Substitutions in a nanobody against a bacterial anti-sigma factor antagonist

The starting design was a nanobody (VHH) that sat with its long third binding loop, CDR3, along a strand and a neighbouring helix of a bacterial anti-sigma factor antagonist. All structures and outcomes described here were computed, and none has been tested in the laboratory.

Target sequence: MKKEPAPSNTRPRENRSNVVPLKGEIDLHVSPTVTAALNDVIDKKPERLVVDLSDVSYIDSAGLATLIQAMQKVEGYGGKFMLAGLQETVRSIFEISRLDQVFQIFPDADAALAG

Starting nanobody: QLQLVESGGGLVQAGGSLRLSCTASGRTYLMGWFRQGPGKEREFVASISESGGSTYYADSVKGRFTISRDNAKNTLYLQMNSLKSEDTAVYYCAKPSVVIGGDVNLDEVLVKVWGKGTRVTVSS

In silico complex, binder last:
């Protein structure tokens, strides 16, 4: 892995990482759609998949299950699955469920991409 | 809780124009318009991204309808030109529960909040 200037970098950067921003509320009603969208990205087998939750105001158990399944798929092919930008109310949900100990969580997508 | 209130519907002659408005009581992201004609299923009309930079239209209204928004006023607009009798419908403002990536495709199944609707009648 290198920090070469952009013109000298011969490796496409998009194959290393993907950032998927989500906005709104992730619940049972929309979980199949979120799953399908994440699977479309996962099928490309990125080295890093970052789900940016900075505009997500609510998530329930179905939404959490969607993220767990995505993480399992990414880790299954050796990739890294990361979450970014948890709002305080959403962070509390992760902490009560002890999922803050399961996911790699970063303050924002830039931090997740640097790690 | 978020509320959507449409206005601007009415009676208009074929070939005429009408502008619909939808005021939201709070922050919105992707927004759209649907309509339901007499005896028909509700159908997608148009959608617009949070910034207003991306739009998507049903084929039946392309070139005649323009969706826009004013985020300072939390208001969504639908400018309808060259109206036809088949445009007669109740028009609904719609907000999805989740937006994934930058997608402007608004599937009816994802709509969480509907407005009450505003009636548009196009006479010959």
């Amino acid at each position: 892995m290198k920090k070469e200037p952009a013109p000298s970098n011969t490796r496409p950067r998009e194959n290393r990482s993907n950032v998927v921003p989500l906005k709104g509320e992730i619940d049972l009603h929309v979980s199949p759609t979120v799953t399908a969208a994440l699977n479309d990205v996962i099928d490309k087998k990125p080295e890093r998949l970052v789900v940016d939750l900075s505009d997500v105001s609510y998530i329930d158990s179905a939404g959490l299950a969607t993220l767990i399944q995505a993480m399992q798929k990414v880790e299954g092919y050796g990739g890294k699955f990361m979450l970014a930008g948890l709002q305080e109310t959403v962070r509390s949900i992760f902490e009560i469920s002890r999922l803050d100990q399961v996911f790699q969580i970063f303050p924002d997508a830039d931090a997740a991409l640097a790690g | 809780q978020l509320q959507l209130v449409e206005s601007g519907g009415g009676l208009v002659q074929a070939g005429g124009s009408l502008r619909l408005s939808c005021t939201a009581s709070g922050r919105t992201y992707l927004m759209g318009w649907f309509r339901q004609g007499p005896g028909k299923e509700r159908e997608f009309v148009a959608s617009i991204s949070e910034s207003g930079g991306s739009t998507y239209y049903a084929d039946s209204v392309k070139g005649r309808f323009t969706i826009s928004r004013d985020n300072a006023k939390n208001t969504l607009y639908l400018q309808m030109n060259s109206l036809k009798s088949e445009d007669t419908a109740v028009y609904y403002c719609a907000k999805p529960s989740v937006v994934i990536g930058g997608d402007v495709n608004l599937d009816e199944v994802l709509v969480k909040v509907w407005g009450k609707g505003t009636r548009v009648t196009v006479s010959s």

Residues are numbered sequentially along each chain, not by an antibody scheme. The backbone of binder S97, V99 and G101 hydrogen-bonded to the backbone of target E25, K23 and P21, respectively. Binder I100 nestled among target L22, T33, V34 and A37, between strand and helix. Along the helix, binder V98 touched target V30, binder L110 lay against target V30 and T33, and the backbone of binder V109 hydrogen-bonded to target H29. Binder Y29 rested on target K23, and salt bridges joined binder R27, E50 and K112 to target D55, K23 and E25, respectively.

Each trial made substitutions in the template, meaning the best nanobody so far, and was judged against it.

In trial 1, I100F gave a far poorer predicted binder. Isoleucine had fitted among target L22, T33, V34 and A37, whereas the phenylalanine variant could not be placed reliably on the target. The aromatic ring was probably too bulky for that hollow.

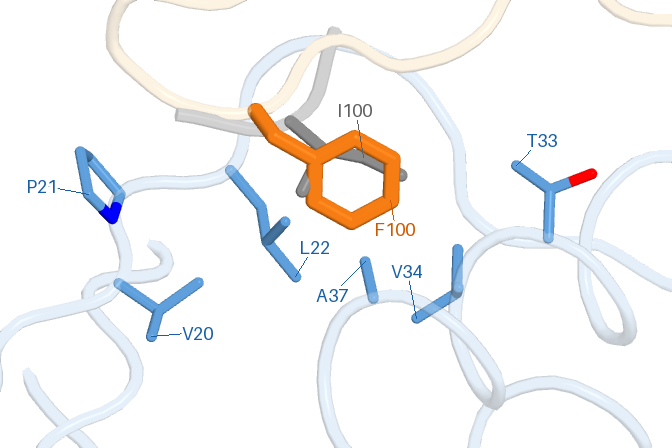
Binder I100F beside target L22, T33, V34 and A37, with the old side chain in gray, the new one in orange and the target's residues in blue. These views use one predicted model apiece and draw its polar contacts as dashes; only those that persist from model to model count as bonds in the text.

In trial 2, V98K was predicted to weaken binding greatly. Valine had touched target V30, and with lysine no dependable binding arrangement emerged. A likely reason is the cost of stripping water from a charged group to bring it against a nonpolar surface.

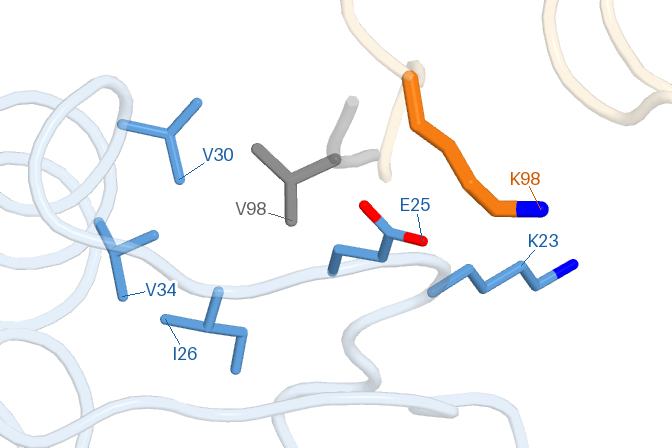
Binder V98K, laid onto the earlier design's pose, with target K23, E25, I26, V30 and V34.

Trial 3 introduced V109S, which was predicted to be neutral. Serine kept the hydrogen bond to target H29, which came from the binder's backbone and so needed no particular side chain. The starting design remained the template.

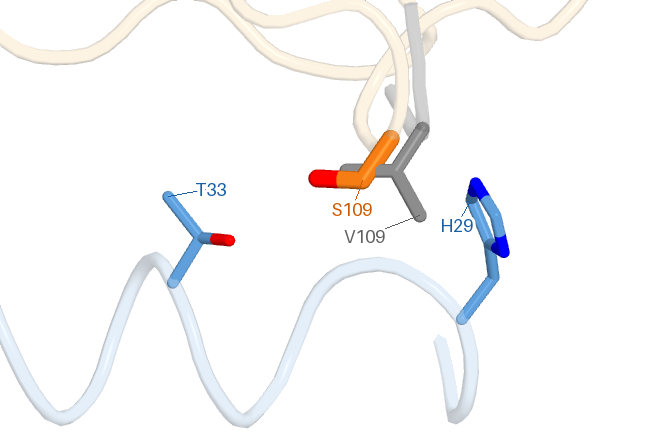
Binder V109S with target H29 and T33.

With I100V, in trial 4, predicted affinity was lower. The variant's position on the target became uncertain. Valine is just one carbon shorter than isoleucine, but it may have underfilled the space between target L22 and the helix. Taken with the phenylalanine result, this suggested a site that is particular about size and shape.

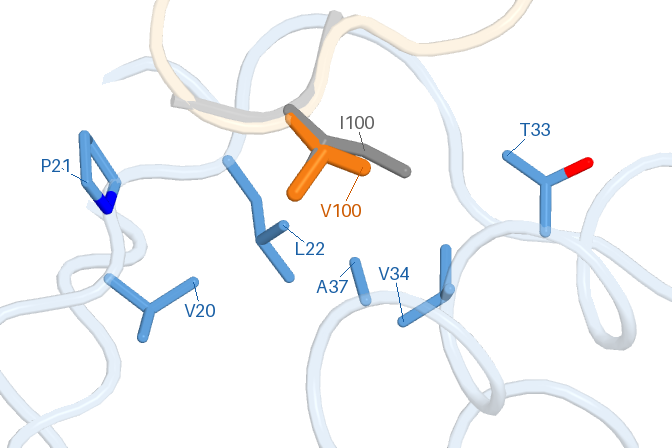
Binder I100V with target L22, T33, V34 and A37.

Trial 5, P96A, produced a better predicted binder. Neither residue made steady contact with the target, but binder K112 gained a salt bridge to target D27 and came to lie against target H29. Proline restricts the backbone, so replacing it at the base of CDR3 may have let the loop settle more favorably. P96A was carried forward in the template.

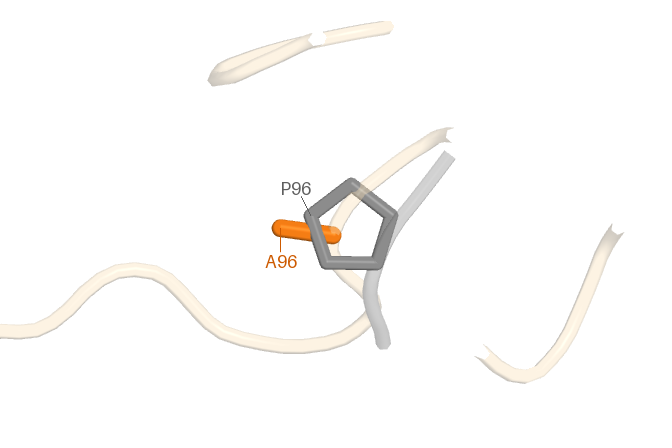
Binder P96A, with no target residue close enough to be drawn.

Trial 6 applied V109S to this new template, and it was again predicted to be harmless. The backbone hydrogen bond to target H29 persisted, supporting the view that the valine side chain contributed little. With nothing gained, V109 stayed.

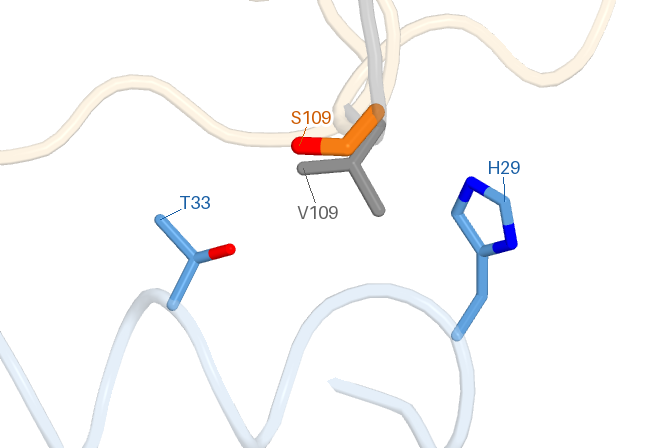
Binder V109S next to target H29 and T33.

In trial 7, G101N/G102D was predicted to strengthen binding. Binder N101 kept the backbone pairing with target P21 and added contact with target V20. Binder D102 formed a salt bridge with target K23, where glycine had had no lasting partner. Replacing glycines may also have stiffened the loop, but the substitutions arrived together and neither can take the credit alone. Both joined the template.

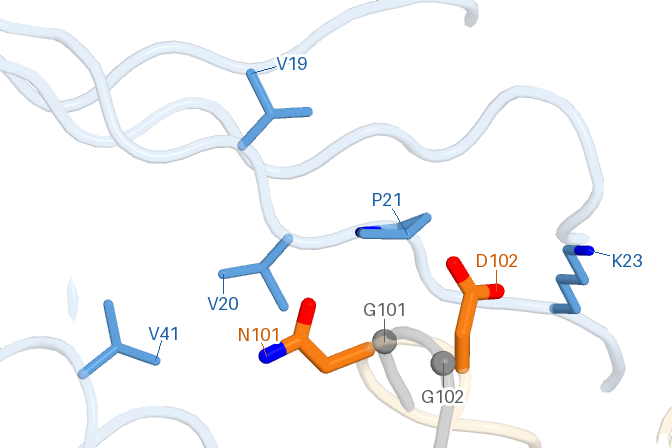
Binder G101N/G102D with target V19, V20, P21, K23 and V41.

Trial 8 tested V99A, which was predicted to be strongly deleterious. Alanine preserved the backbone hydrogen bond to target K23, and binder N101 drew against target P21. However, binder D102 lost its salt bridge to target K23, and binder K112 lost its hold on target D27 and H29. The valine side chain may have braced the loop, since residues branched at the beta carbon favor an extended backbone.

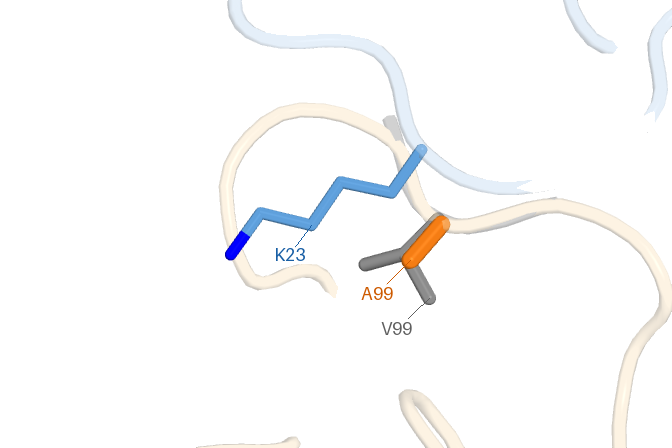
Binder V99A with target K23.

After N101V, in trial 9, predicted affinity was far lower. Asparagine had touched target V20 and paired with the backbone of target P21, while the valine variant found no trustworthy placement. A nonpolar neighbour on the target was evidently not enough to make a nonpolar side chain suitable here.

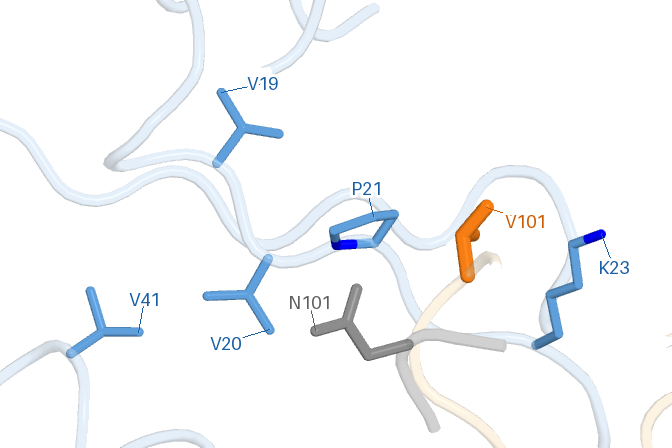
Binder N101V with target V19, V20, P21, K23 and V41.

In trial 10, L110F was predicted to be very harmful. Phenylalanine lay against target V30 and T33 just as leucine had, so the contacts did not explain the loss. A flat, rigid ring may simply have matched the helix surface less well.

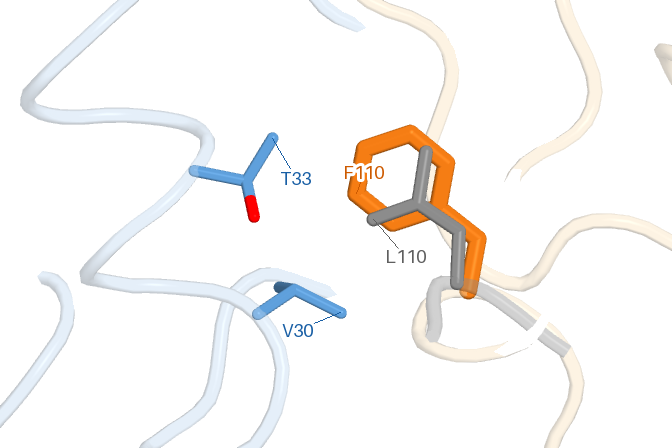
Binder L110F with target V30 and T33.

Trial 11 combined V99L/K112L and yielded a much poorer predicted binder. In the template, binder V99 paired with the backbone of target K23, while binder K112 formed salt bridges with target E25 and D27 and leaned on target H29. The variant could not be positioned with any certainty. Leucine offers no charge to that acidic patch, although the change at position 99 could also have been responsible.

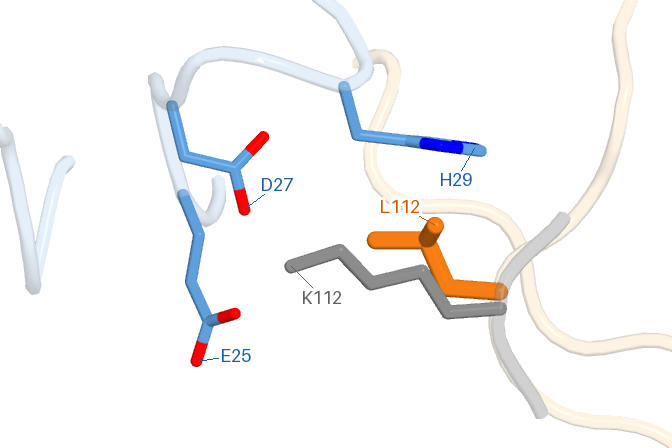
Binder K112L, with the variant laid onto the earlier design's pose, beside target E25, D27 and H29.

N101A, in trial 12, was predicted to weaken binding sharply. The asparagine's contacts with target V20 and P21 gave way to an unreliable model of the complex. Because alanine is small, bulk could not explain both this result and the one for valine. The position might instead favor a polar side chain, or a backbone shape that asparagine and glycine adopt readily.

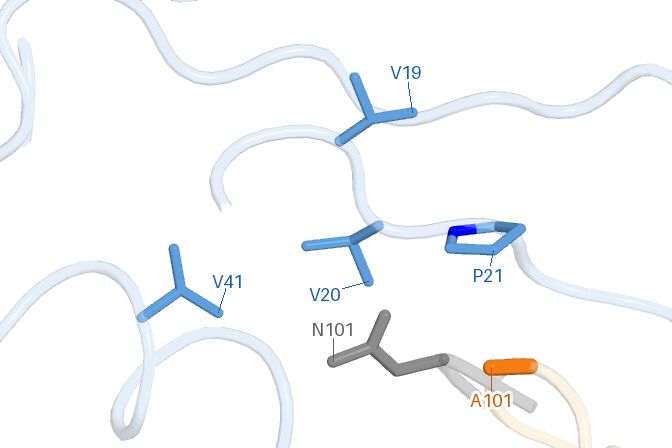
Binder N101A with target V19, V20, P21 and V41.

In trial 13, N101K/V109A left predicted affinity about the same. Lysine reproduced the contact with target V20 and the backbone bond to target P21, and alanine retained the backbone bond to target H29. The backbone of binder V111 also reached target H29, while binder K112 lost its salt bridge to target E25. At least in this pairing, a long, charged residue could stand in for asparagine. The template was unchanged.

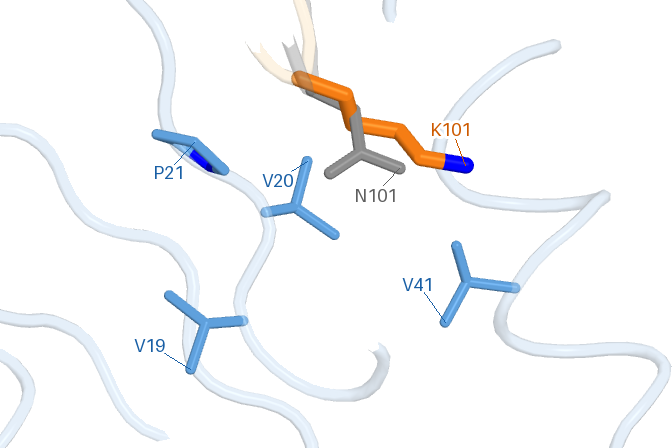
Binder N101K with target V19, V20, P21 and V41.

Trial 14 paired V98R/N101I, a combination predicted to be highly deleterious. The template had touched target V30 through position 98 and target V20 and P21 through position 101, but the variant had no well-defined binding mode. Either substitution could have done the damage, as one echoed the charge of V98K and the other the branched hydrocarbon of N101V.

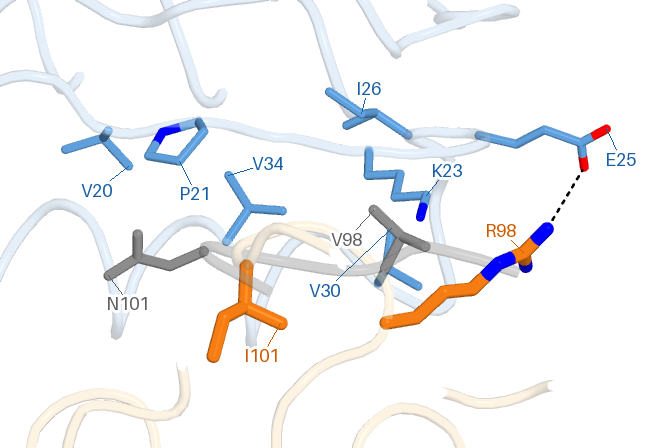
Binder V98R/N101I with target V20, P21, I26, V30 and V34.

In trial 15, V99Y made a far poorer predicted binder. Tyrosine kept the backbone bond to target K23 and also pressed against that residue. Yet the salt bridges from binder D102 to target K23 and from binder K112 to target D27 disappeared, and binder I100 slipped away from target A37. Alanine had cost the same bridges, suggesting that the loop's fit depended on a side chain shaped like valine.

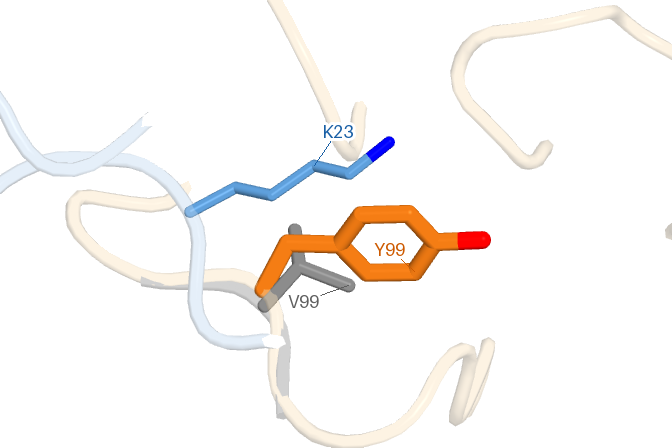
Binder V99Y with target K23.

Trial 16 made the substitution Y29F, which was predicted to be beneficial. In the template, this tyrosine in the first binding loop rested on target K23 and D55 and hydrogen-bonded to the backbone of D55. Phenylalanine gave up that bond, kept both neighbours and also met target G24, while binder E50 lost its salt bridge to target K23. Removing the hydroxyl perhaps let the ring sit more snugly, outweighing the lost polar contacts. Y29F entered the template.

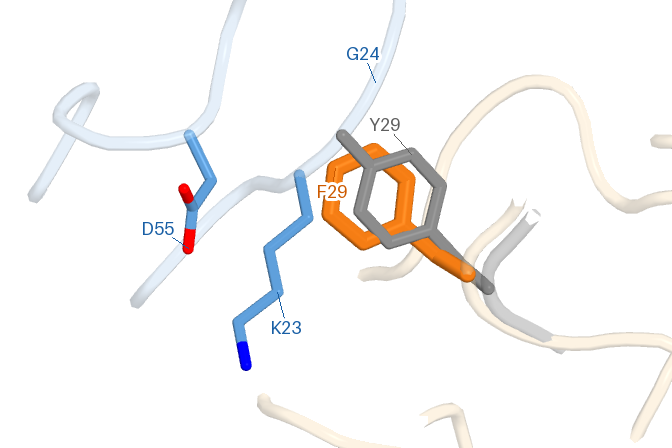
Binder Y29F with target K23, G24 and D55.

In trial 17, N101D was predicted to be neutral. Aspartate maintained the backbone bond to target P21 but no longer touched target V20, and binder V98 gained contact with target V34. Polarity at position 101 therefore seemed to matter more than the sign of the charge or the contact with target V20. The template kept N101.

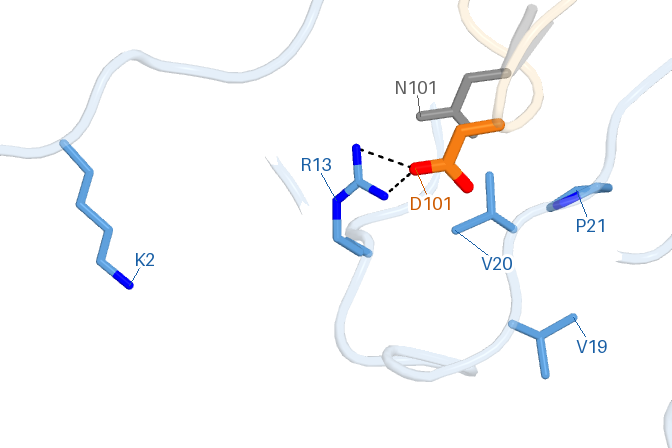
Binder N101D with target K2, R13, V19, V20 and P21.

With V98F, in trial 18, predicted affinity was lower. Valine had touched only target V30, whereas phenylalanine also reached target L22, I26, T33 and V34. Binder E50 regained its salt bridge to target K23, and binder V99 moved against that lysine. However, binder I100 lost target T33 and V34 and shifted toward target V20, which binder N101 no longer touched. The ring appeared to compete with I100 for the same hollow, so its wider reach did not amount to a better fit.

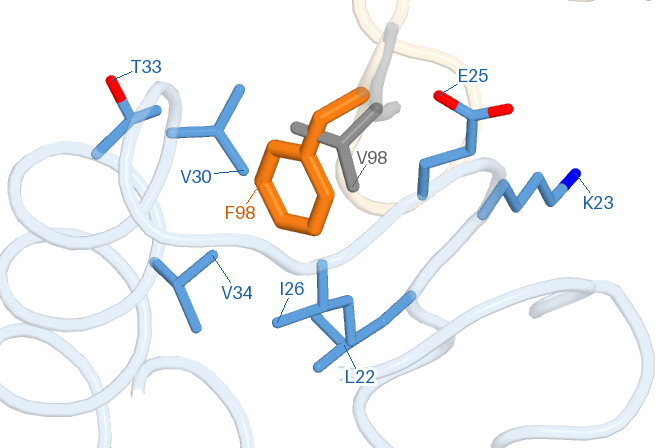
Binder V98F with target L22, I26, V30, T33 and V34.

The best design overall was the template from trial 16, carrying Y29F/P96A/G101N/G102D. It was a far better predicted binder than the start, and its interface was modelled with confidence.

Final nanobody: QLQLVESGGGLVQAGGSLRLSCTASGRTFLMGWFRQGPGKEREFVASISESGGSTYYADSVKGRFTISRDNAKNTLYLQMNSLKSEDTAVYYCAKASVVINDDVNLDEVLVKVWGKGTRVTVSS

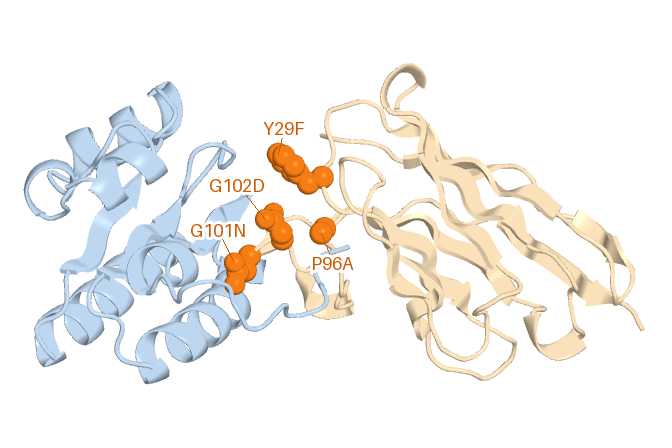
The whole final complex, with the target in pale blue, the binder in pale orange and the side chains that differ from the start as orange spheres.

For this target, the predictions favor a CDR3 whose backbone at positions 97, 99 and 101 pairs with target E25, K23 and P21, supported by closely fitting aliphatic side chains. These are binder I100 between target L22 and the helix, binder V98 and L110 against target V30, and binder V99, which appears to brace the loop. Alanine is preferred to proline at binder position 96, even without touching the target.

Around that core, the predictions favor binder F29 against target K23, G24 and D55, and a polar residue at binder position 101 together with D102 facing target K23. The best design also matches binder R27 to target D55 and binder K112 to target D27, though neither was tested alone. Binder position 109 acts through its backbone and tolerates smaller side chains. The changes to avoid are aromatic rings at binder positions 98, 99, 100 and 110, shorter side chains at 99 and 100, a positive charge at 98, and nonpolar side chains such as alanine or valine at 101.